The target is ribosome-binding factor A from Geobacillus kaustophilus.

Target sequence: MNIRATRVGEQMKKELSDIISRRLKDPRIGFVTVTDVRVTGDLQQAKVYISVLGDDKQRENTLKALEKAKGFIRSEIGQRIRLRKTPEIFFEIDETMEYGSRIEQLIRQISSDDHPAKEADGEPNNG

Starting antibody Fv, numbered sequentially along each chain: VH: QVQLVQSGAEVKKPGASVKVSCKASGYTFTDHDMNWVRQAPGQGLEWMGEIWPDIGGPYYDEKFQGRVTMTRDTSISTAYMELSRLRSDDTAVYYCAREARGRNFDFAYWGQGTTVTVSS VL: DIQMTQSPSFLSASVGDRVTITCRASQSIRNVLAWYQQKPEKAPKRLIYKASTLSSGVPSRFSGSGSGTEFTLTISSLQPEDFATYYCQQYLSNSSTFGQGTKLEIK

Predicted structure:
Amino acid sequence: MNIRATRVGEQMKKELSDIISRRLKDPRIGFVTVTDVRVTGDLQQAKVYISVLGDDKQRENTLKALEKAKGFIRSEIGQRIRLRKTPEIFFEIDETMEYGSRIEQLIRQISSDDHPAKEADGEPNNG
Amino acid sequence: QVQLVQSGAEVKKPGASVKVSCKASGYTFTDHDMNWVRQAPGQGLEWMGEIWPDIGGPYYDEKFQGRVTMTRDTSISTAYMELSRLRSDDTAVYYCAREARGRNFDFAYWGQGTTVTVSS
Amino acid sequence: DIQMTQSPSFLSASVGDRVTITCRASQSIRNVLAWYQQKPEKAPKRLIYKASTLSSGVPSRFSGSGSGTEFTLTISSLQPEDFATYYCQQYLSNSSTFGQGTKLEIK
């Protein structure tokens, strides 16, 4: 199957949002939004950009917990997307998330129980 | 402080390859991704791709997939961009540019540029 | 890909004028937009990021505004050193794109 890296990235974004919210029960994982997934052309590596609600400590704790779980996460991705080579996953904080988007994340967390946060639709504050 | 110093100008014939280097200093090389942007004479800026120096994986714009190779050598804090099967319309100034911390793909620091001329 | 369209492509103005350059995105990019200044034979210099935040060392006569799909760069009182080409950049998507540029000429 010839699959473009961009299409794999979009599918991984969808599946990672579900996996992180529904399959990981580590209490150190805060409110997480998967904002982008960049996959190399050979499908061997994927950089996963996340936004985490909270201060720097919450971000650090969440990153550590996700890194510890990356083997499980990679296995789940492999079953869901059915790639010949499941990319190795690397997490990074997305610094582009705005204050208004943070408020929308809080609203979703209250409304959607344990499901992963959806990408914030609200327009960020310009300043 | 932060400096990105690129290799010198190159003159190439169509069909050849060129490899441009970008040596970084003034920060921890593996903490920030490195980008490559080119500018043809009289034209705008065109993003080509990035290298993730901590893990080594490149991510290319689709226009360059198959012709570009981006690598790095962390022991000398240097990123490389190689473009193969050169055509005359690859004549451009090639820049390396550093992303800001985290996912900030706005380019705060730029190399001085490397002029690559492709002519028969 | 998100297309970025700048207007005007060329602008001629006098020292002291207020200058406005616009940039339009083919779809919403929130405020994830940067402005660059490029002088002849020099690398671009980031002026503004997050649509309206001035980079360190950039004079206060430069300002940015907008969100969603329409953005502006304003120079409130044009100086001789502002003769340059200006580019916008969206950096929301996985394939960052630049506008085609606006060349500002001083009369």

Every structure and binding outcome described here is a computed prediction, not a measurement.

## Step 1: VH W52E + VL S28Y + VL R30S

VH Trp52 lies against the target's Arg38, Thr40 and Lys47. VL Ser28 has no lasting contact, and VL Arg30 only grazes target Thr96 and Met97. Carrying these replacements, the predicted complex appears far less stable than the starting one, which remains the running best. No reliable pose emerges. Losing the tryptophan is the likeliest cause, although this step cannot separate the replacements.

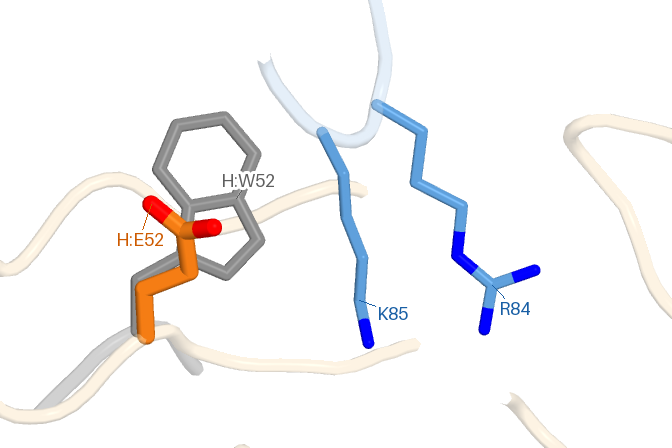
VH W52E with target Arg84 and Lys85; in close-ups, the old side chain is gray, the new one orange and target residues blue. Throughout, dashed lines are the polar contacts of just the one model drawn; the discussion ignores those that don't recur across predictions.

## Step 2: VH W52N

Here only VH Trp52 changes, trading the ring that covers target Arg38, Thr40 and Lys47 for a small amide. The change greatly decreases the binder's predicted affinity, and its position on the target becomes uncertain. The broad indole probably supplies a surface for the long arginine and lysine side chains that asparagine cannot.

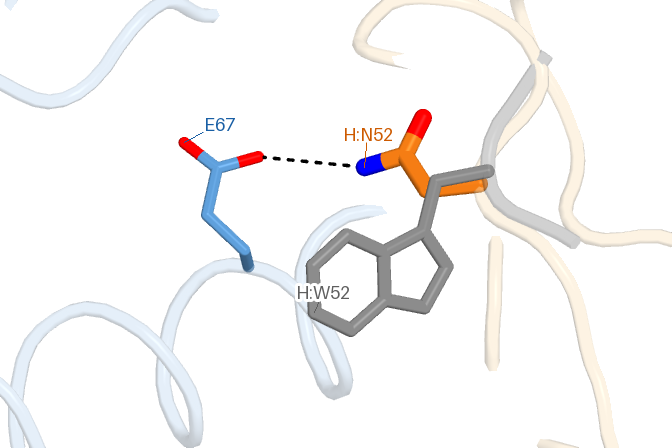
VH W52N, shown with target Glu67.

## Step 3: VL N94L

VL Asn94 rests on target Arg38 and hydrogen-bonds to it through the backbone. Following N94L, the target is expected to be bound much worse than by the running best. The new contacts cannot be placed with confidence. Leucine is close to asparagine in size, so the trouble may be a purely nonpolar side chain in charged surroundings.

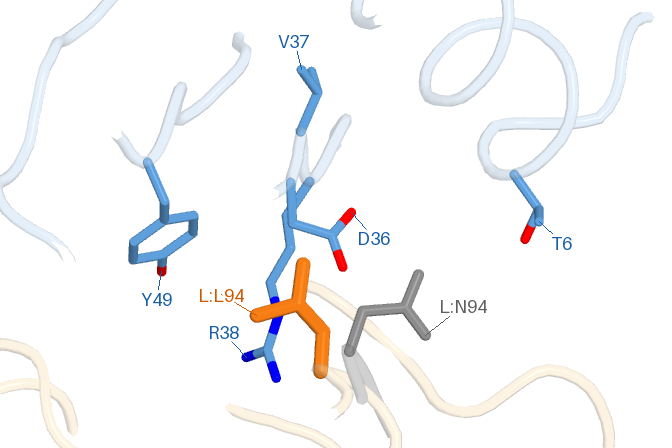
VL N94L with target Thr6, Asp36, Val37, Arg38 and Tyr49.

## Step 4: VL N31S

VL Asn31 hydrogen-bonds to target Glu98. Judged against the running best, the N31S variant's modelled hold is neither firmer nor looser, and it is not kept. The pose shifts, and VL Ser31 bonds to the backbone of target Asn126. Among other changes, VH Glu99 gains a salt bridge to target Arg38 while VH Arg103 loses its bridge to target Asp36, so gains and losses may cancel.

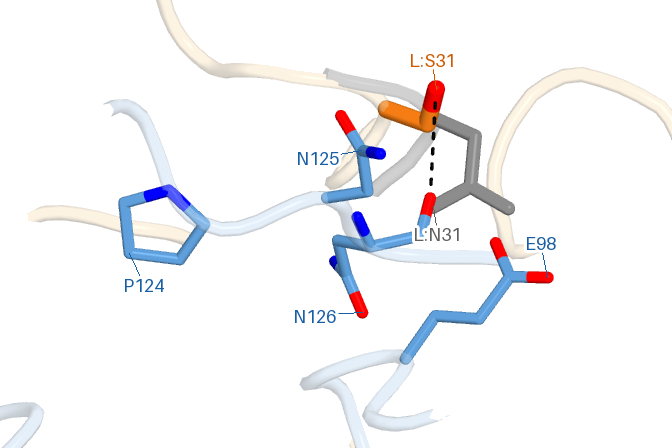
VL N31S with target Glu98, Pro124, Asn125 and Asn126.

## Step 5: VH R103G

VH Arg103, in CDR-H3, forms salt bridges with target Asp36 and Asp94 and leans on target Tyr49. Computed against the running best, R103G is strongly negative for binding. No dependable arrangement is found. Glycine removes both the charge and the packing surface, which probably leaves this loop without an anchor.

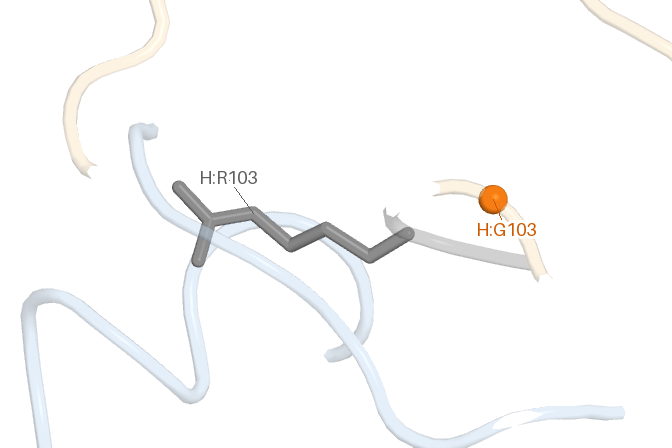
VH R103G, with no target residue near enough to draw.

## Step 6: VH F105D

VH Phe105 sits against target Arg38 and Tyr49. With F105D, the modelled complex appears much less stable than the running best, and its geometry is unresolved. Aspartate might seem a natural partner for arginine, but charge apparently cannot substitute here for the packing of a phenyl ring.

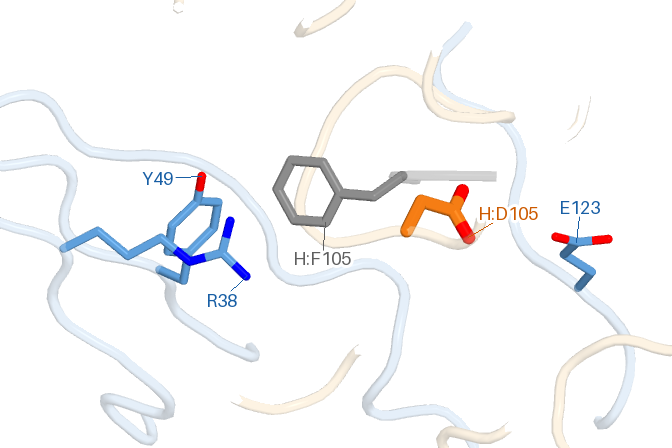
VH F105D with target Arg38, Tyr49 and Glu123.

## Step 7: VL N94R

VL Asn94, the CDR-L3 neighbor of target Arg38, now becomes arginine. The change leaves predicted affinity essentially unaltered, so the running best stands. In a shifted pose, VL Arg94 keeps the backbone bond to target Arg38, forms a salt bridge with target Glu10 and reaches target Thr6 and Asp36. Set beside leucine, this suggests that polarity matters more than size here. Notice also that added contacts need not improve a prediction.

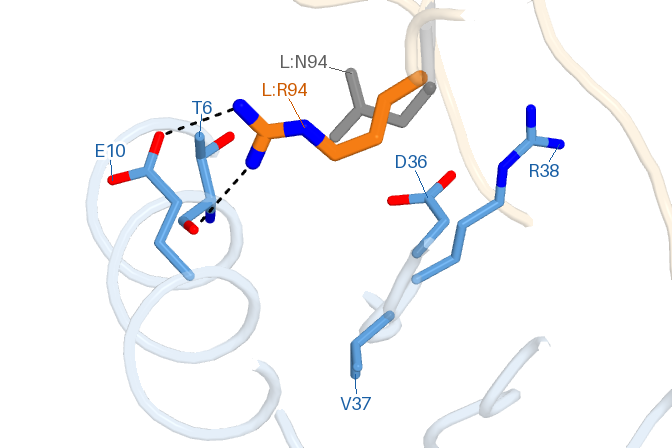
VL N94R with target Thr6, Glu10, Asp36, Val37 and Arg38.

## Step 8: VH I55T + R103G + N104S

VH Ile55 touches target Phe90 and bonds through its backbone to target Gln45. VH Arg103 pairs with target Asp36 and Asp94, while VH Asn104 brushes target Glu95 and Thr96. After these replacements, the target is predicted to be bound far worse than by the running best. No credible pose remains. R103G was costly enough alone to account for this, so we learn little about its companions.

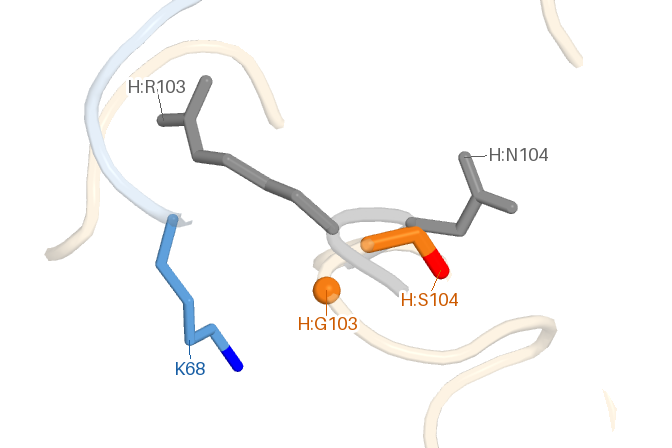
VH R103G and VH N104S with target Lys68.

## Step 9: VH P58A

VH Pro58, in CDR-H2, makes only glancing contact with target Thr40. Compared with the running best, the P58A variant's predicted hold is firmer, and it becomes the new running best. VH Ala58 still only skims target Thr40. Nearby, VH Ile55 now settles against target Gln45, while VH Glu62 loses its hydrogen bond to target Thr6. Removing proline's backbone constraint may let the loop fit better, but the contacts do not clearly explain the gain.

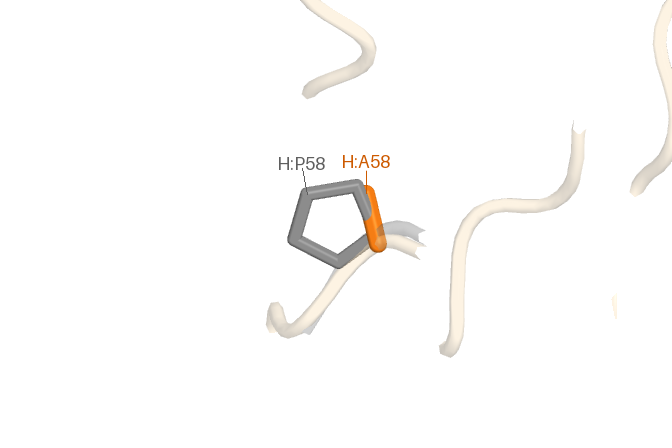
VH P58A, with no target residue near enough to draw.

## Step 10: VH F105H

Histidine replaces VH Phe105, whose ring meets target Arg38 and Tyr49. The computed outcome relative to the running best is sharply negative for binding, with no trustworthy pose. Histidine is aromatic, but smaller and more polar. Together with the aspartate result, this points to a need for a large hydrophobic side chain.

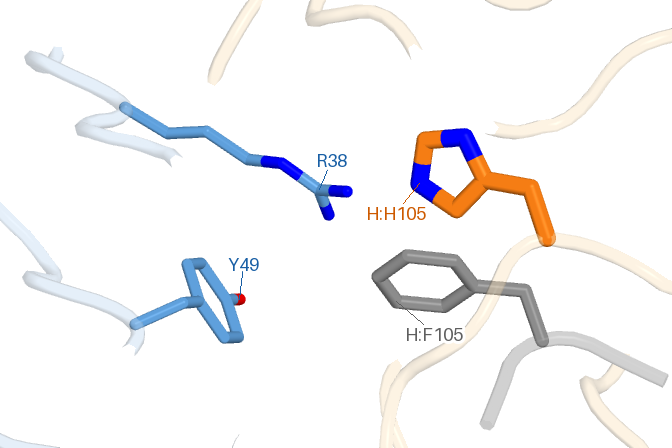
VH F105H with target Arg38 and Tyr49.

## Step 11: VH N104S

In the running best, VH Asn104 rests against target Glu95. Carrying N104S, the predicted complex appears about as stable as before, and asparagine is retained. Serine makes the same contact, suggesting that the amide is dispensable. The pose shifts, exchanging CDR-H2 contacts with target Gln45 for contacts between VH and the target's C-terminal end.

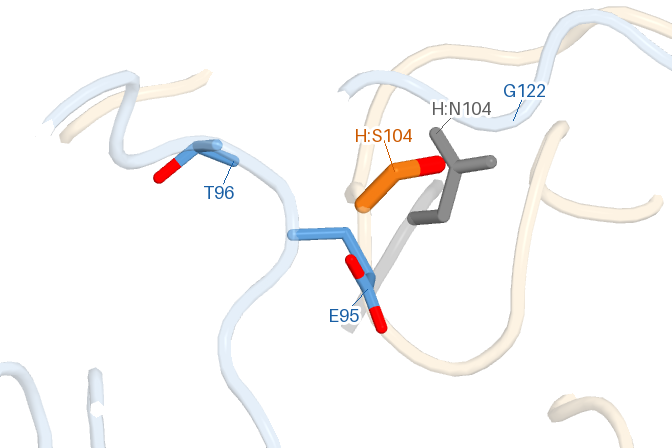
VH N104S with target Glu95, Thr96 and Gly122.

## Step 12: VH Y59Q + VH R103N + VL Y49T

VH Tyr59 flanks target Arg38. VH Arg103 has its salt bridges to target Asp36 and Asp94, plus a backbone bond to target Ile93. The framework residue VL Tyr49 has no consistent contact. Together, these changes greatly decrease the binder's computed affinity, and no pose can be trusted. Losing the VH arginine's charge is a plausible cause, though either tyrosine could also matter.

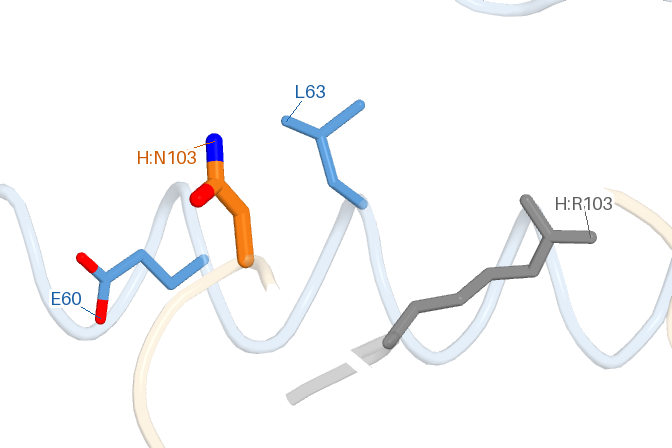
VH R103N with target Glu60 and Leu63.

## Step 13: VH P53I + VH R101G + VL V32G

VH Pro53 has no regular target partner, VH Arg101 hydrogen-bonds to target Asn125, and VL Val32 lies against target Thr96. Following these replacements, the target is expected to be bound much worse than by the running best. The binding geometry is uncertain. The glycines remove contacting side chains and may loosen their loops, but no single replacement can be blamed.

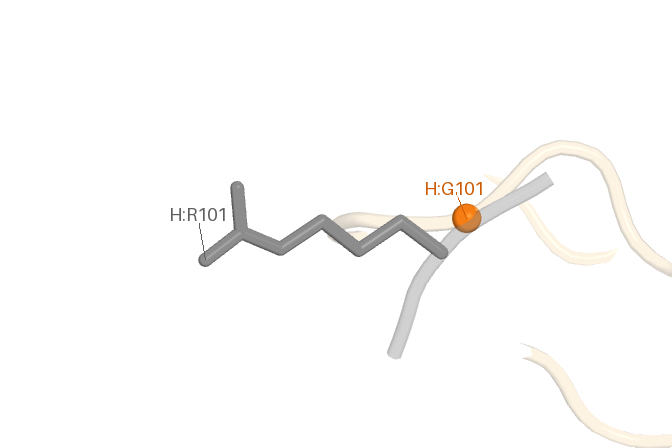
VH R101G, with no target residue near enough to draw.

## Step 14: VH R103G

Glycine now replaces VH Arg103 in the P58A background, where the arginine engages target Asp36, Tyr49, Ile93 and Asp94. Judged against the running best, this variant's modelled hold is far looser. Again there is no reliable pose. Whatever P58A contributes in CDR-H2, it apparently cannot cover for the lost CDR-H3 side chain.

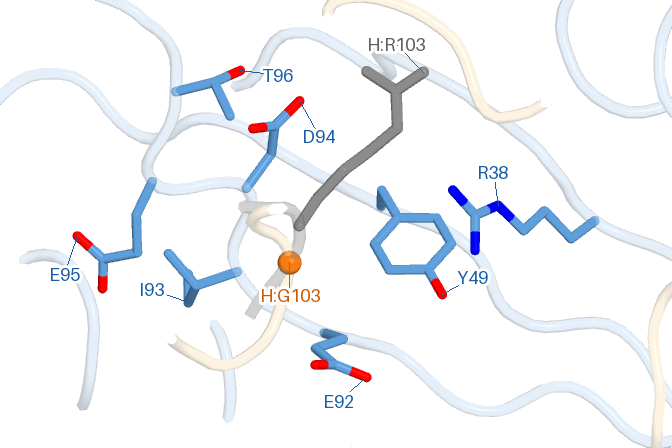
VH R103G with target Arg38, Tyr49 and Glu92 through Thr96.

## Step 15: VH W52Q

Glutamine takes the place of VH Trp52, which still spans target Arg38, Thr40 and Lys47. Computed against the running best, W52Q is heavily negative for binding, and the binder cannot be placed with confidence. Glutamine is longer than asparagine yet fares poorly too, supporting the inference that this position needs a wide, flat surface.

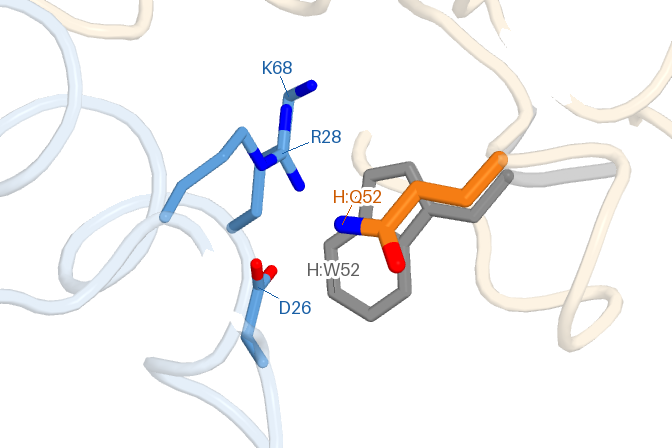
VH W52Q with target Asp26, Arg28 and Lys68.

## Step 16: VH I55T

VH Ile55 contacts target Gln45 and Phe90, with a backbone hydrogen bond to the glutamine. With I55T, the predicted complex appears slightly more stable than the running best, and the replacement is carried forward with P58A. VH Thr55 stays against target Phe90 and hydrogen-bonds to target Gln45 through its side chain, while VH Gly57 loses its backbone bond to that residue. Threonine keeps a branched shape and adds a hydroxyl, which may suit this partly polar spot.

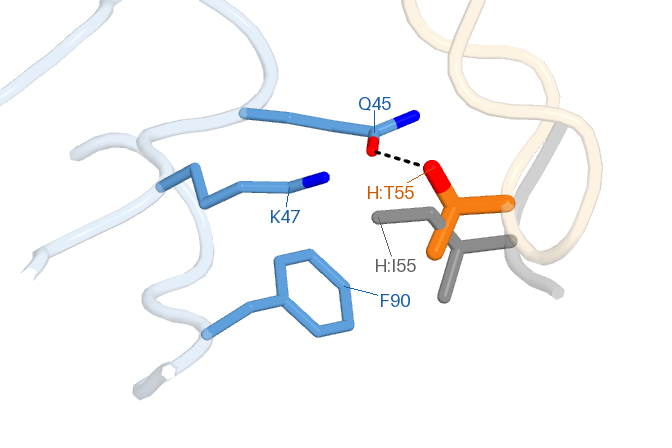
VH I55T with target Gln45, Lys47 and Phe90.

## Step 17: VH R103G

With I55T and P58A in place, VH Arg103 still lies on target Tyr49 and pairs with target Asp36 and Asp94. Changing it to glycine steeply decreases predicted affinity and leaves no convincing pose. As in the earlier backgrounds, the likely reason is that nothing takes over the arginine's interactions.

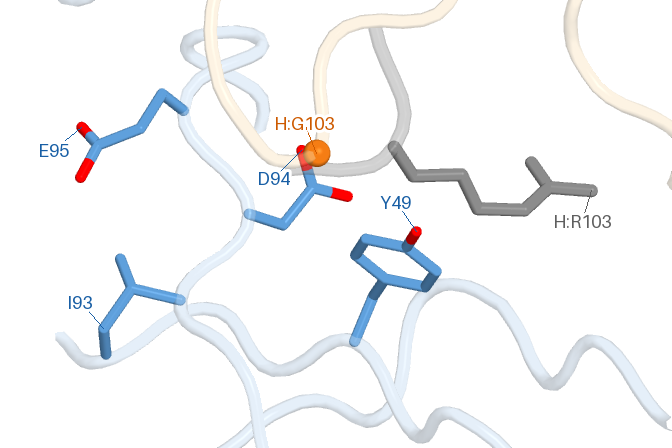
VH R103G with target Tyr49, Ile93, Asp94 and Glu95.

## Step 18: VH E99N + G102R + R103G

VH Glu99 sits near the like-charged target Glu92. VH Gly102 lightly touches target Glu92, Ile93 and Glu95, and VH Arg103 bridges target Asp36 and Asp94. Following these replacements, the target is predicted to be bound far better than by the running best, and all three are kept.

The pose shifts. VH Arg102 forms a salt bridge with target Glu92, despite lying near target Lys47. VH Gly103 uses its backbone to hydrogen-bond to target Glu92 and to the backbone of target Glu95, while VH Asn99 has no persistent contact. In CDR-H2, VH Thr55 gains a backbone bond to target Gln45, and VH Ala58 bonds backbone to backbone with target Gly41.

A reasonable reading is that the new arginine supplies another anchor, glycine lets the backbone approach, and asparagine relieves repulsion. The credit belongs to the combination: R103G alone is strongly disfavored, and neither companion is tested separately.

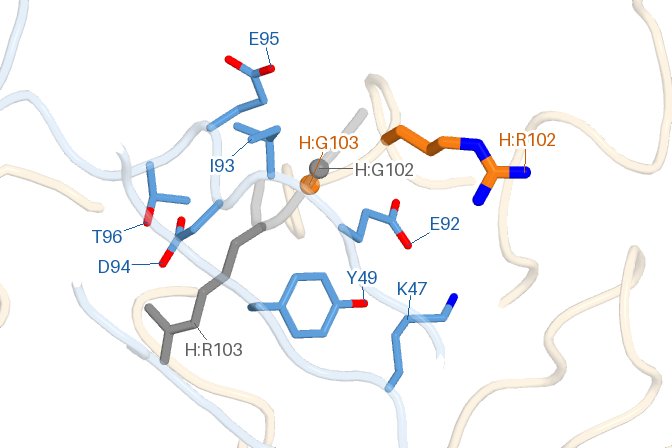
VH G102R and VH R103G with target Lys47, Tyr49 and Glu92 through Thr96.

## Step 19: VH N104S

In the remodelled loop, VH Asn104 scarcely reaches target Glu95 and Thr96. Against the running best, the N104S variant's predicted hold is neither firmer nor looser, and it is not adopted. Serine's contact is just as faint, which may explain the tolerance. The pose shifts, adding VH contacts with target Asp114 but losing the bond between VH Ala58 and target Gly41.

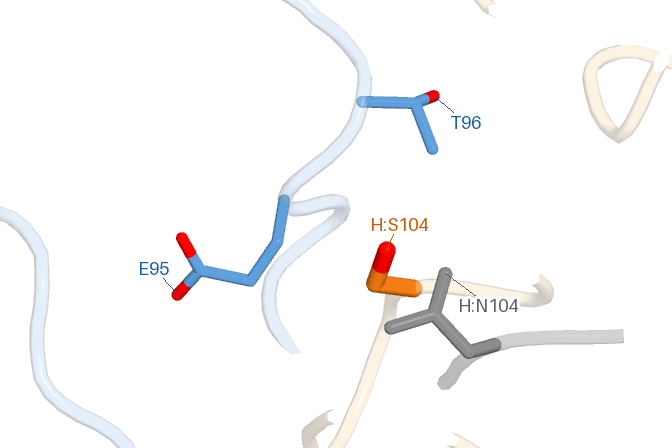
VH N104S with target Glu95 and Thr96.

## What the predictions favor

The best design overall comes from step 18. It carries VH I55T + P58A + E99N + G102R + R103G, has a confidently modelled interface, and is predicted to bind far better than the start.

Final sequence: VH: QVQLVQSGAEVKKPGASVKVSCKASGYTFTDHDMNWVRQAPGQGLEWMGEIWPDTGGAYYDEKFQGRVTMTRDTSISTAYMELSRLRSDDTAVYYCARNARRGNFDFAYWGQGTTVTVSS VL: DIQMTQSPSFLSASVGDRVTITCRASQSIRNVLAWYQQKPEKAPKRLIYKASTLSSGVPSRFSGSGSGTEFTLTISSLQPEDFATYYCQQYLSNSSTFGQGTKLEIK

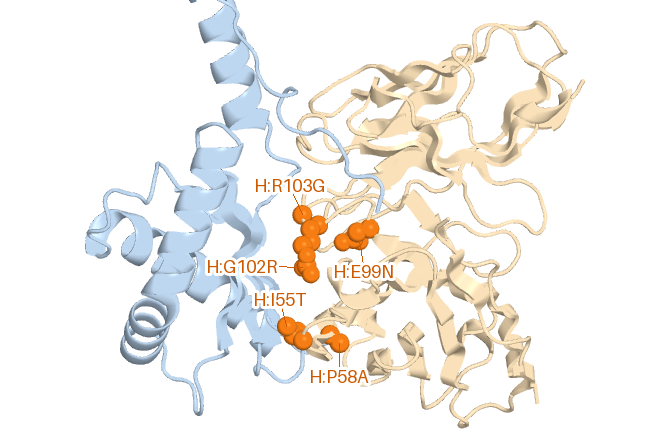
The whole final complex, with the target pale blue, the binder pale orange and side chains that differ from the start as orange spheres.

The predictions favor a binder that surrounds Arg38, on the target's strands, with aromatic surface. VH Trp52 and VH Phe105 have the clearest support, since every smaller, more polar substitute tried is strongly disfavored. VH Tyr59 joins them, VH Glu50 and VH Asp33 pair with target Arg38 and Lys47 respectively, and VL Val32 and VL Tyr91 cover target Thr96, although none of these is tested alone. At VL position 94, also beside target Arg38, polar asparagine or arginine is acceptable and leucine is best avoided.

CDR-H3 appears to need an arginine facing the target's acidic residues. VH Arg103 can serve, but the preferred arrangement has VH Arg102 against target Glu92, together with neutral VH Asn99 and small VH Gly103. Removing VH Arg103 without a substitute anchor is consistently disfavored.

In CDR-H2, the predictions prefer alanine to proline at VH position 58, and slightly prefer threonine at VH position 55, where it meets target Gln45 and Phe90. VH position 104 and VL position 31 accept asparagine or serine about equally. Above all, the favored binder keeps its large aromatic side chains at target Arg38 and offers positive charge and backbone hydrogen bonds to the target's stretch from Glu92 to Glu95.